User: A phenylalanine on one strand of my target, a chemotaxis signal transduction protein from Marinobacterium stanieri, lies beneath two helices of a 69-residue minibinder.

Target: MDDLNSTLNRVLMADTDEQANTAEAIRHGFSINAWNFLLQADTHCEVATQQSICPIPGCSSWFSGFINHRGNVVPIYDLGVFLEPEAVKARSKGNTWFLLLGSHPDTAGFIIDQLPSILVDPSMSSEENPEVTPTALKDFIISTWNHNNRIWLEINHKALLEHFKAHTLFNKQQ

Starting binder: GKTREELIEIVEELAEENEEFYEYVLRKIGAKVTPDNLAILLSLHLIGNGIDSETTDAAVEVFKEMMRQ

In silico complex, binder last:
Amino acid sequence: MDDLNSTLNRVLMADTDEQANTAEAIRHGFSINAWNFLLQADTHCEVATQQSICPIPGCSSWFSGFINHRGNVVPIYDLGVFLEPEAVKARSKGNTWFLLLGSHPDTAGFIIDQLPSILVDPSMSSEENPEVTPTALKDFIISTWNHNNRIWLEINHKALLEHFKAHTLFNKQQ
Amino acid sequence: GKTREELIEIVEELAEENEEFYEYVLRKIGAKVTPDNLAILLSLHLIGNGIDSETTDAAVEVFKEMMRQ
């Protein structure tokens, strides 16, 4: 009997123990137009659908308004309009979802027209600020990742949502 | 920062001007009128009127306390 099997089993057990001590990185991402955004590790998100948006006149064009989620008012932002304000807006026919981030009472959401992606063990890129990075989000991109031959821009969604809140132009002159 | 009395004045002035609007938004989306829901709308309004984040957070907490009484 070959001692190679005994050696391989000891190596495999060591690698298995090392892998058991290292959790798989399950990440969530979402796509807006041609951009792919990666949520930070351990970010909880929820998808909501079939909600009426209450738009608010006179606000920033990318502030879509409010929805009711489980009895709570939640502000909704259109990142696609924010990134491409001059583009002809082509919404997915029949499908509008809301990617909800944060917890009550600070929950806020993005309009999405594709369900979020699940990424298993994406690879961090050494490239900082790749050319695909939209100028409007430069200050909110943490790092760049690769997964399934796509570039994923890791975003600081808390900072981005604070920025949107500060710039909605929601004031008493409504 | 602002004193509690100054925060109360800010809250009362803005909420009085916008009570019907906040209720309209809540009714239109089917949400209940609760301190938390009103506070979310008030927070956005305070920031939209140029109130900094720290003062806004304090005003919102004062508002919620006032609604519980």

What surrounds that ring?

Reply: It is the target's F66. The binder's V25 and I29, on helix 1, and L41 and L44, on helix 2, all rest against it. Nearby, binder N37 hydrogen-bonds to the backbone of target G71 and V73. Every structure and outcome here comes from computer prediction, with nothing measured in a laboratory.

User: Call the best design so far the parent. What does G48I do to the binder?

Reply: It scores far below the parent. G48, on helix 2, only grazes target F170 and N171. Isoleucine reaches target C59 and L169, but binder F21 loses F170 and I29 loses V73, so the added bulk may disturb the surrounding fit.

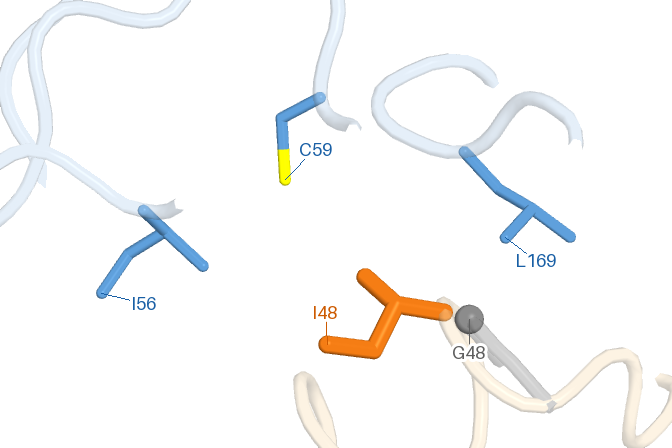
G48I near target I56, C59 and L169, with the old binder laid onto the new pose, the old side chain gray, the new orange and target residues blue. Dashes in these pictures mark polar contacts in a single prediction; a bond that most other predictions lack is treated as absent in the text.

User: And V11I+V33P+L44D?

Reply: This variant also falls far below the parent. Positions 11 and 33 have no lasting target contact before or after. L44 lies against target F66, K165 and F170, while aspartate keeps only F66. A charge in this greasy patch is a plausible cause, though the edits are not separated.

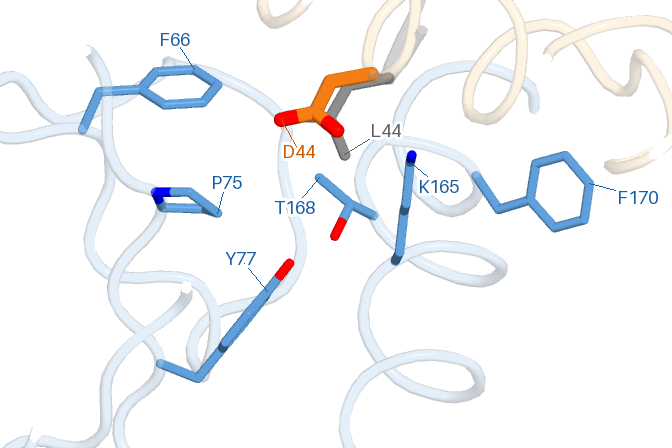
L44D with target F66, K165 and F170.

User: What about N37D?

Reply: It scores far below the parent, and no reliable pose emerges. N37, on helix 2, can donate hydrogen bonds from its amide to the target backbone at G71 and V73. Aspartate has the same shape but cannot donate, which probably explains the drop.

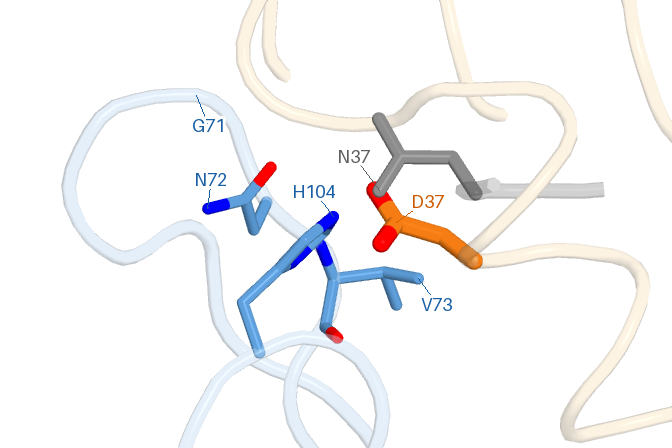
N37D laid onto the earlier pose, beside target G71, N72 and V73.

User: How does L41Y fare?

Reply: Far below the parent, with the binder's placement uncertain. L41 sits against target F66, where a larger ring with a polar hydroxyl may not fit.

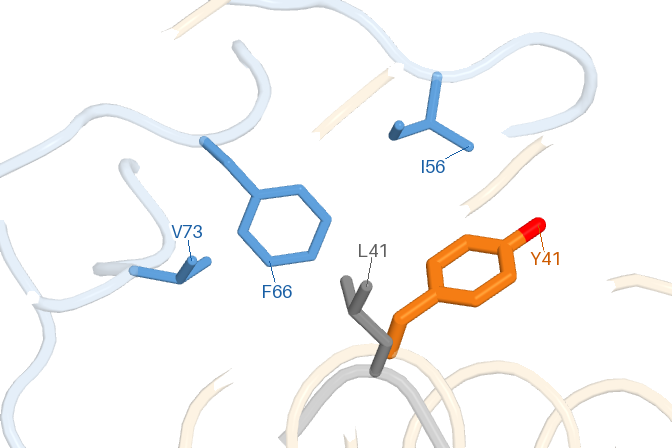
L41Y with target I56, F66 and V73.

User: And A31E?

Reply: Its score lands far below the parent's. A31, in the loop after helix 1, brushes target N68 and G71. The variant has no trustworthy pose, but a long, charged side chain could crowd that turn.

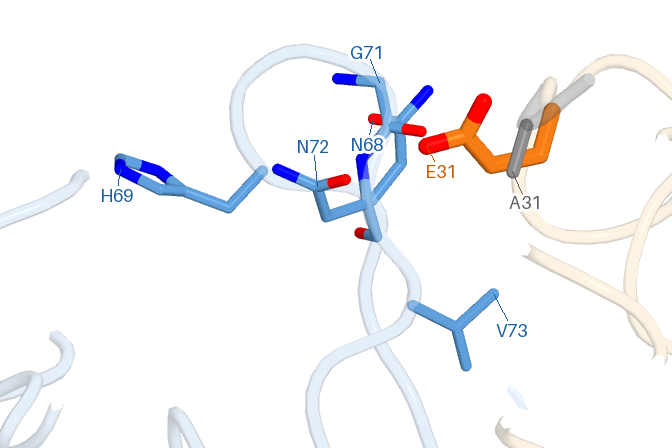
A31E near target N68, G71 and N72.

User: What happens with K64N?

Reply: It scores below the parent. K64, on helix 3, just reaches target P105, and asparagine makes no lasting contact. So faint a touch hardly explains the outcome.

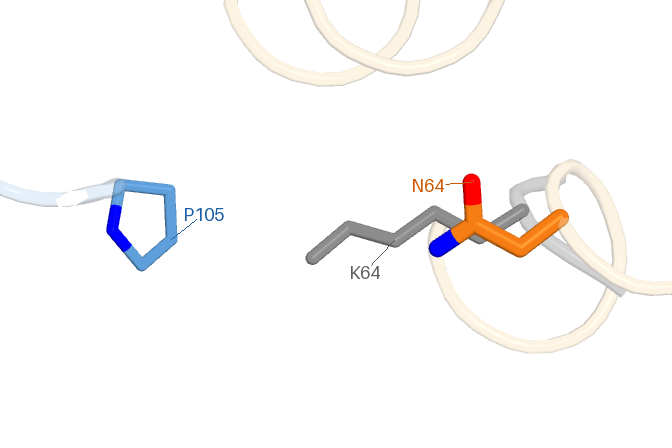
K64N with target P105.

User: What about A31Q?

Reply: That scores far below the parent, again without a dependable pose. Glutamine is glutamate's neutral counterpart, so size seems a likelier problem than charge beside target N68 and G71.

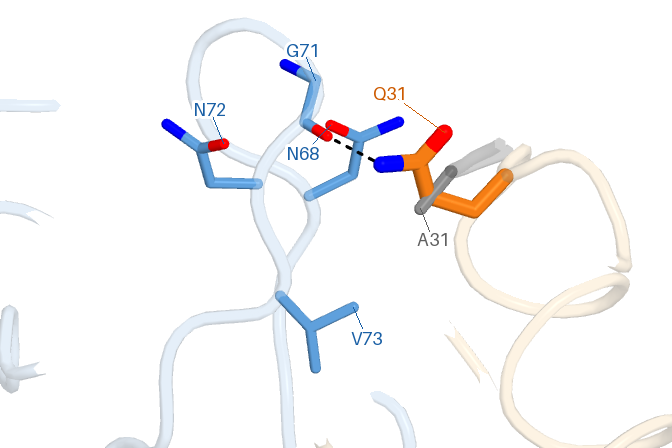
A31Q near target N68, G71 and V73.

User: Next is L14P+L44A+I47L.

Reply: The combination comes in below the parent. A44 retains target F66 but gives up K165 and F170, and L47 keeps K165 but loses A166. Binder S43 also loses its hydrogen bond to K165. Proline removes position 14's faint touch on target K172 and could distort helix 1. Any of the edits might contribute.

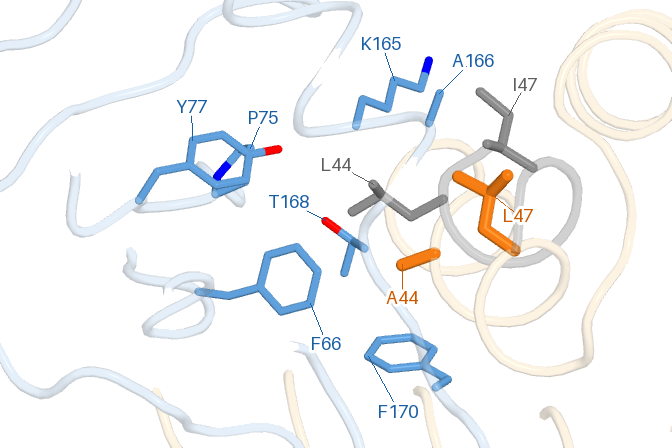
L44A+I47L with target F66, K165, A166 and F170.

User: And S43P+G48D+N49K?

Reply: It scores far below the parent and cannot be placed with confidence. Originally, S43 bonds to target K165, while G48 and N49 skim the target's tail between F170 and K172. Proline may break helix 2, but the new charges could matter too.

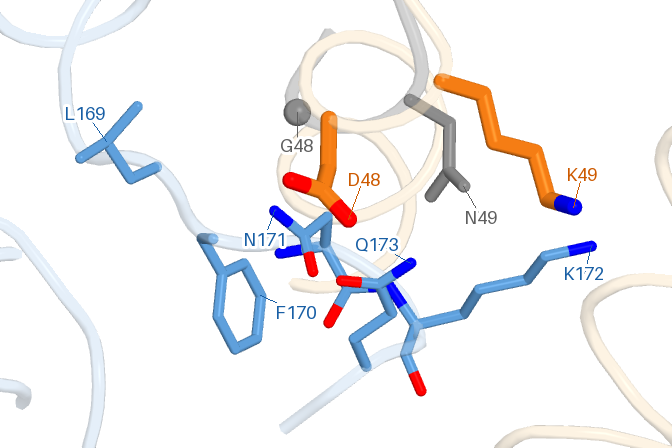
G48D+N49K laid onto the earlier pose, near target F170, N171 and K172.

User: What does K32E do?

Reply: It scores above the parent and takes its place. K32, in the loop, grazes target G71, whereas glutamate has no persistent contact, and binder I29 loses V73. The contacts do not account for the gain.

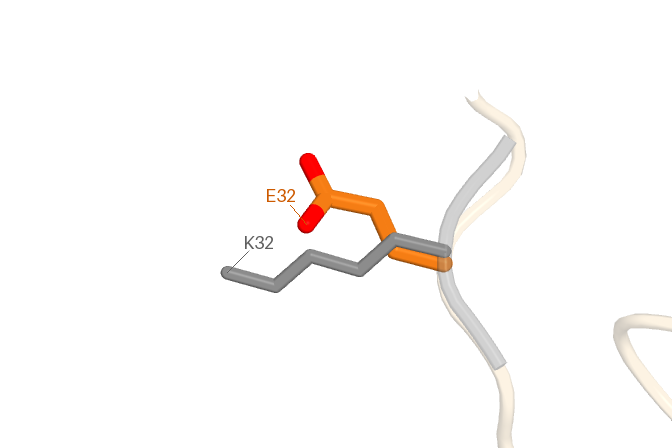
K32E, with no target residue close enough to draw.

User: How does G48I do with E32 present?

Reply: Far below the new parent. Glycine's light touch on target F170 and N171 gives way to an uncertain pose, suggesting that this background does not accommodate the branched side chain either.

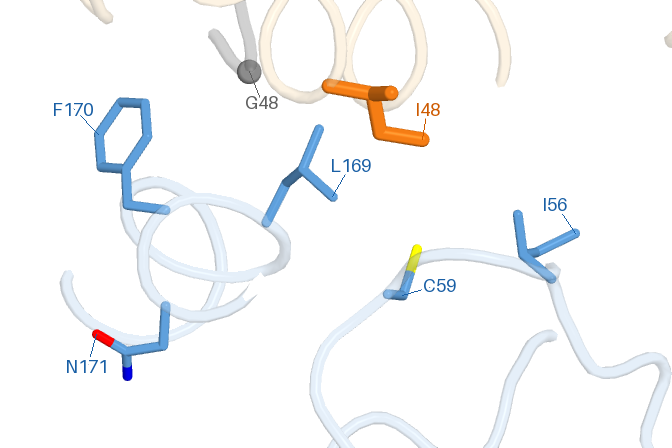
G48I near target C59, L169 and F170.

User: And L44F?

Reply: This variant scores above the parent and is carried forward. F44 keeps target F66 and K165, trading F170 for F63 and P75. The broad ring probably fills this aromatic, proline-lined hollow better than leucine. On helix 1, F21 also gains target F66, and Y24 meets C54 and bonds to the P55 backbone, although several contacts on helix 2 fade.

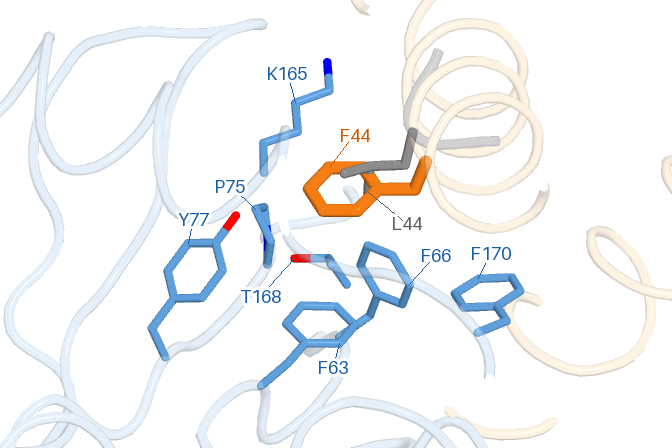
L44F among target F63, F66, P75 and K165.

User: What about E32D?

Reply: It scores about level with the parent, which stays. Now that F44 is present, E32 lies against target G71 with a backbone-to-backbone hydrogen bond. Aspartate preserves both, as expected for a bond that does not use the side chain.

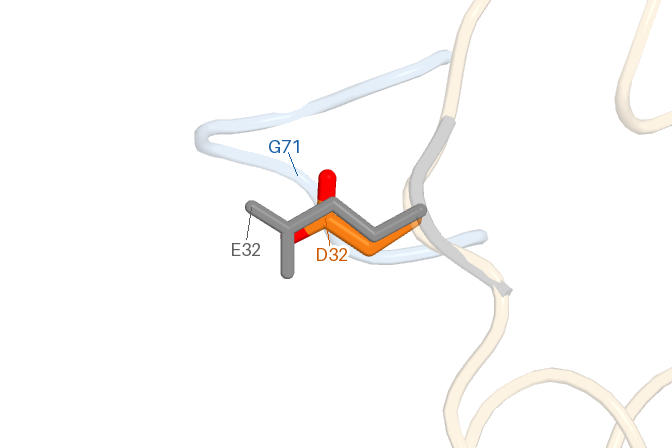
E32D beside target G71.

User: And S43Q?

Reply: The score is essentially unchanged, so the edit is not kept. Glutamine preserves serine's hydrogen bond to target K165 and leans against that lysine, while binder E32 loses its bond to G71. Either polar side chain seems adequate.

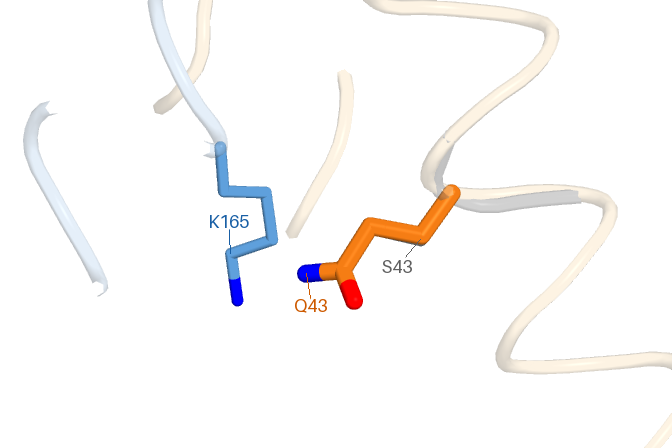
S43Q with target K165.

User: How does F44H compare?

Reply: It roughly ties with the parent, and F44 remains. Histidine loses target F63 but still meets F66, P75 and K165. A flat ring may matter more here than maximal hydrophobicity.

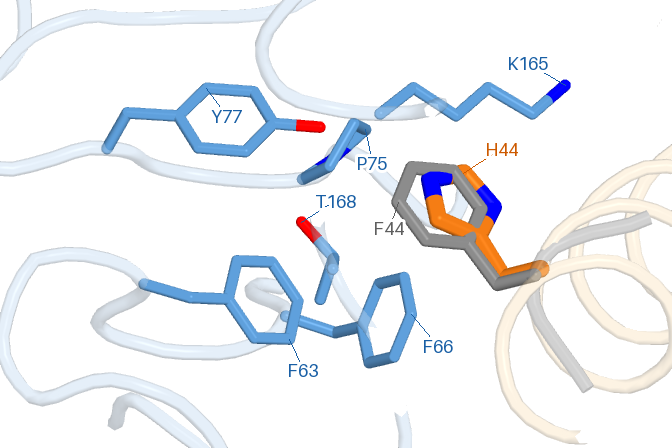
F44H with target F63, F66, P75 and K165.

User: What about E32K+V33R+G48I?

Reply: Together they score above the parent and become the new one. Restored K32 only brushes target G71, losing the backbone bond, and R33, like valine, has no stable contact. I48 exchanges glycine's backbone bond to target F170 for packing against C59. Both earlier G48I variants had L44 and V33, so F44 or R33 may make isoleucine acceptable, but no single edit can take the credit.

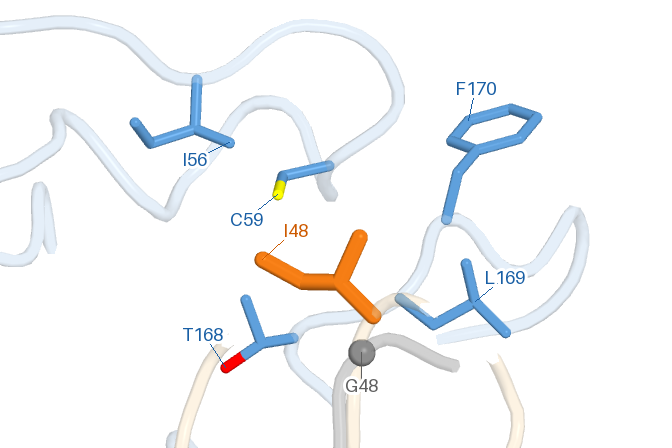
G48I with target C59, L169 and F170.

User: And F21H+D36E+I40M?

Reply: That set scores below the parent. H21 barely reaches target I56, which phenylalanine rests against. E36 keeps target P105 but loses aspartate's hydrogen bond to H104. M40 settles onto target V73 and P75, firmer than isoleucine's glancing contacts. The losses may outweigh that gain, though the effects cannot be separated.

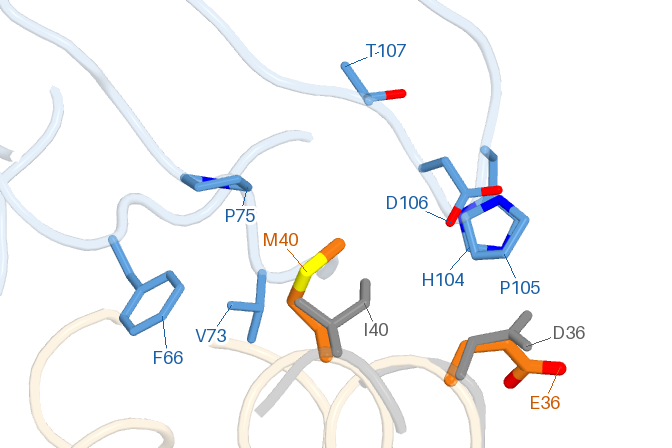
I40M+D36E near target V73, P75, H104 and P105.

User: What does I29T do?

Reply: It scores on a par with the parent and is not adopted. Threonine, branched like isoleucine, keeps target F66, I67 and the backbone bond to N68, but no longer packs against C54 or N68. Binder Y24 gains contacts with target P55 and I56, perhaps compensating.

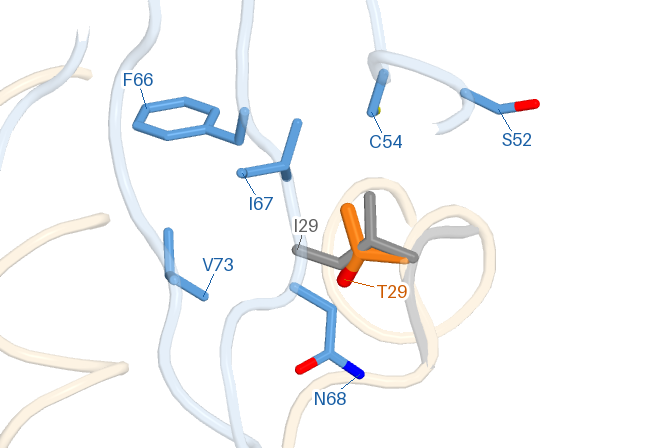
I29T with target C54, F66, I67 and N68.

User: Which design is best overall?

Reply: The parent made by E32K+V33R+G48I. It scores far above the start, with a confidently predicted interface. Because position 32 returns to lysine, its net edits are V33R+L44F+G48I.

Final binder: GKTREELIEIVEELAEENEEFYEYVLRKIGAKRTPDNLAILLSFHLIINGIDSETTDAAVEVFKEMMRQ

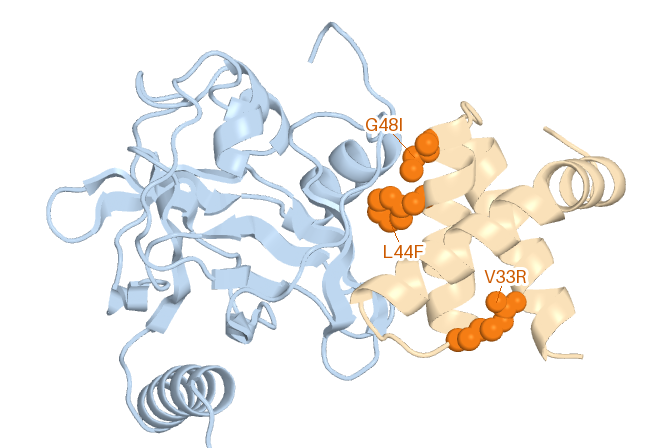
The final complex, with the target pale blue, the binder pale orange and side chains that differ from the start as orange spheres.

User: So what does this target want from a binder?

Reply: The predictions favor hydrophobic cover over target F66 from binder V25, I29 and L41, with a ring at 44, phenylalanine or histidine, reaching P75 and K165. Threonine is tolerated at 29. At the edges, F21 meets target I56, Y24 and K28 meet C54, and I47 meets A166. Isoleucine at 48, against C59, is favored only in the design that also has F44 and R33.

For polar contacts, they favor asparagine at 37 for the target backbone at G71 and V73, and serine or glutamine at 43 for K165. The best design also keeps binder D36 bonded to target H104, and backbone bonds from I29 and G30 to N68.

They disfavor aspartate at 37, tyrosine at 41, asparagine at 64, and glutamate or glutamine in place of the small A31. Helix prolines and aspartate or alanine at 44 also look risky, though they appear only alongside other edits.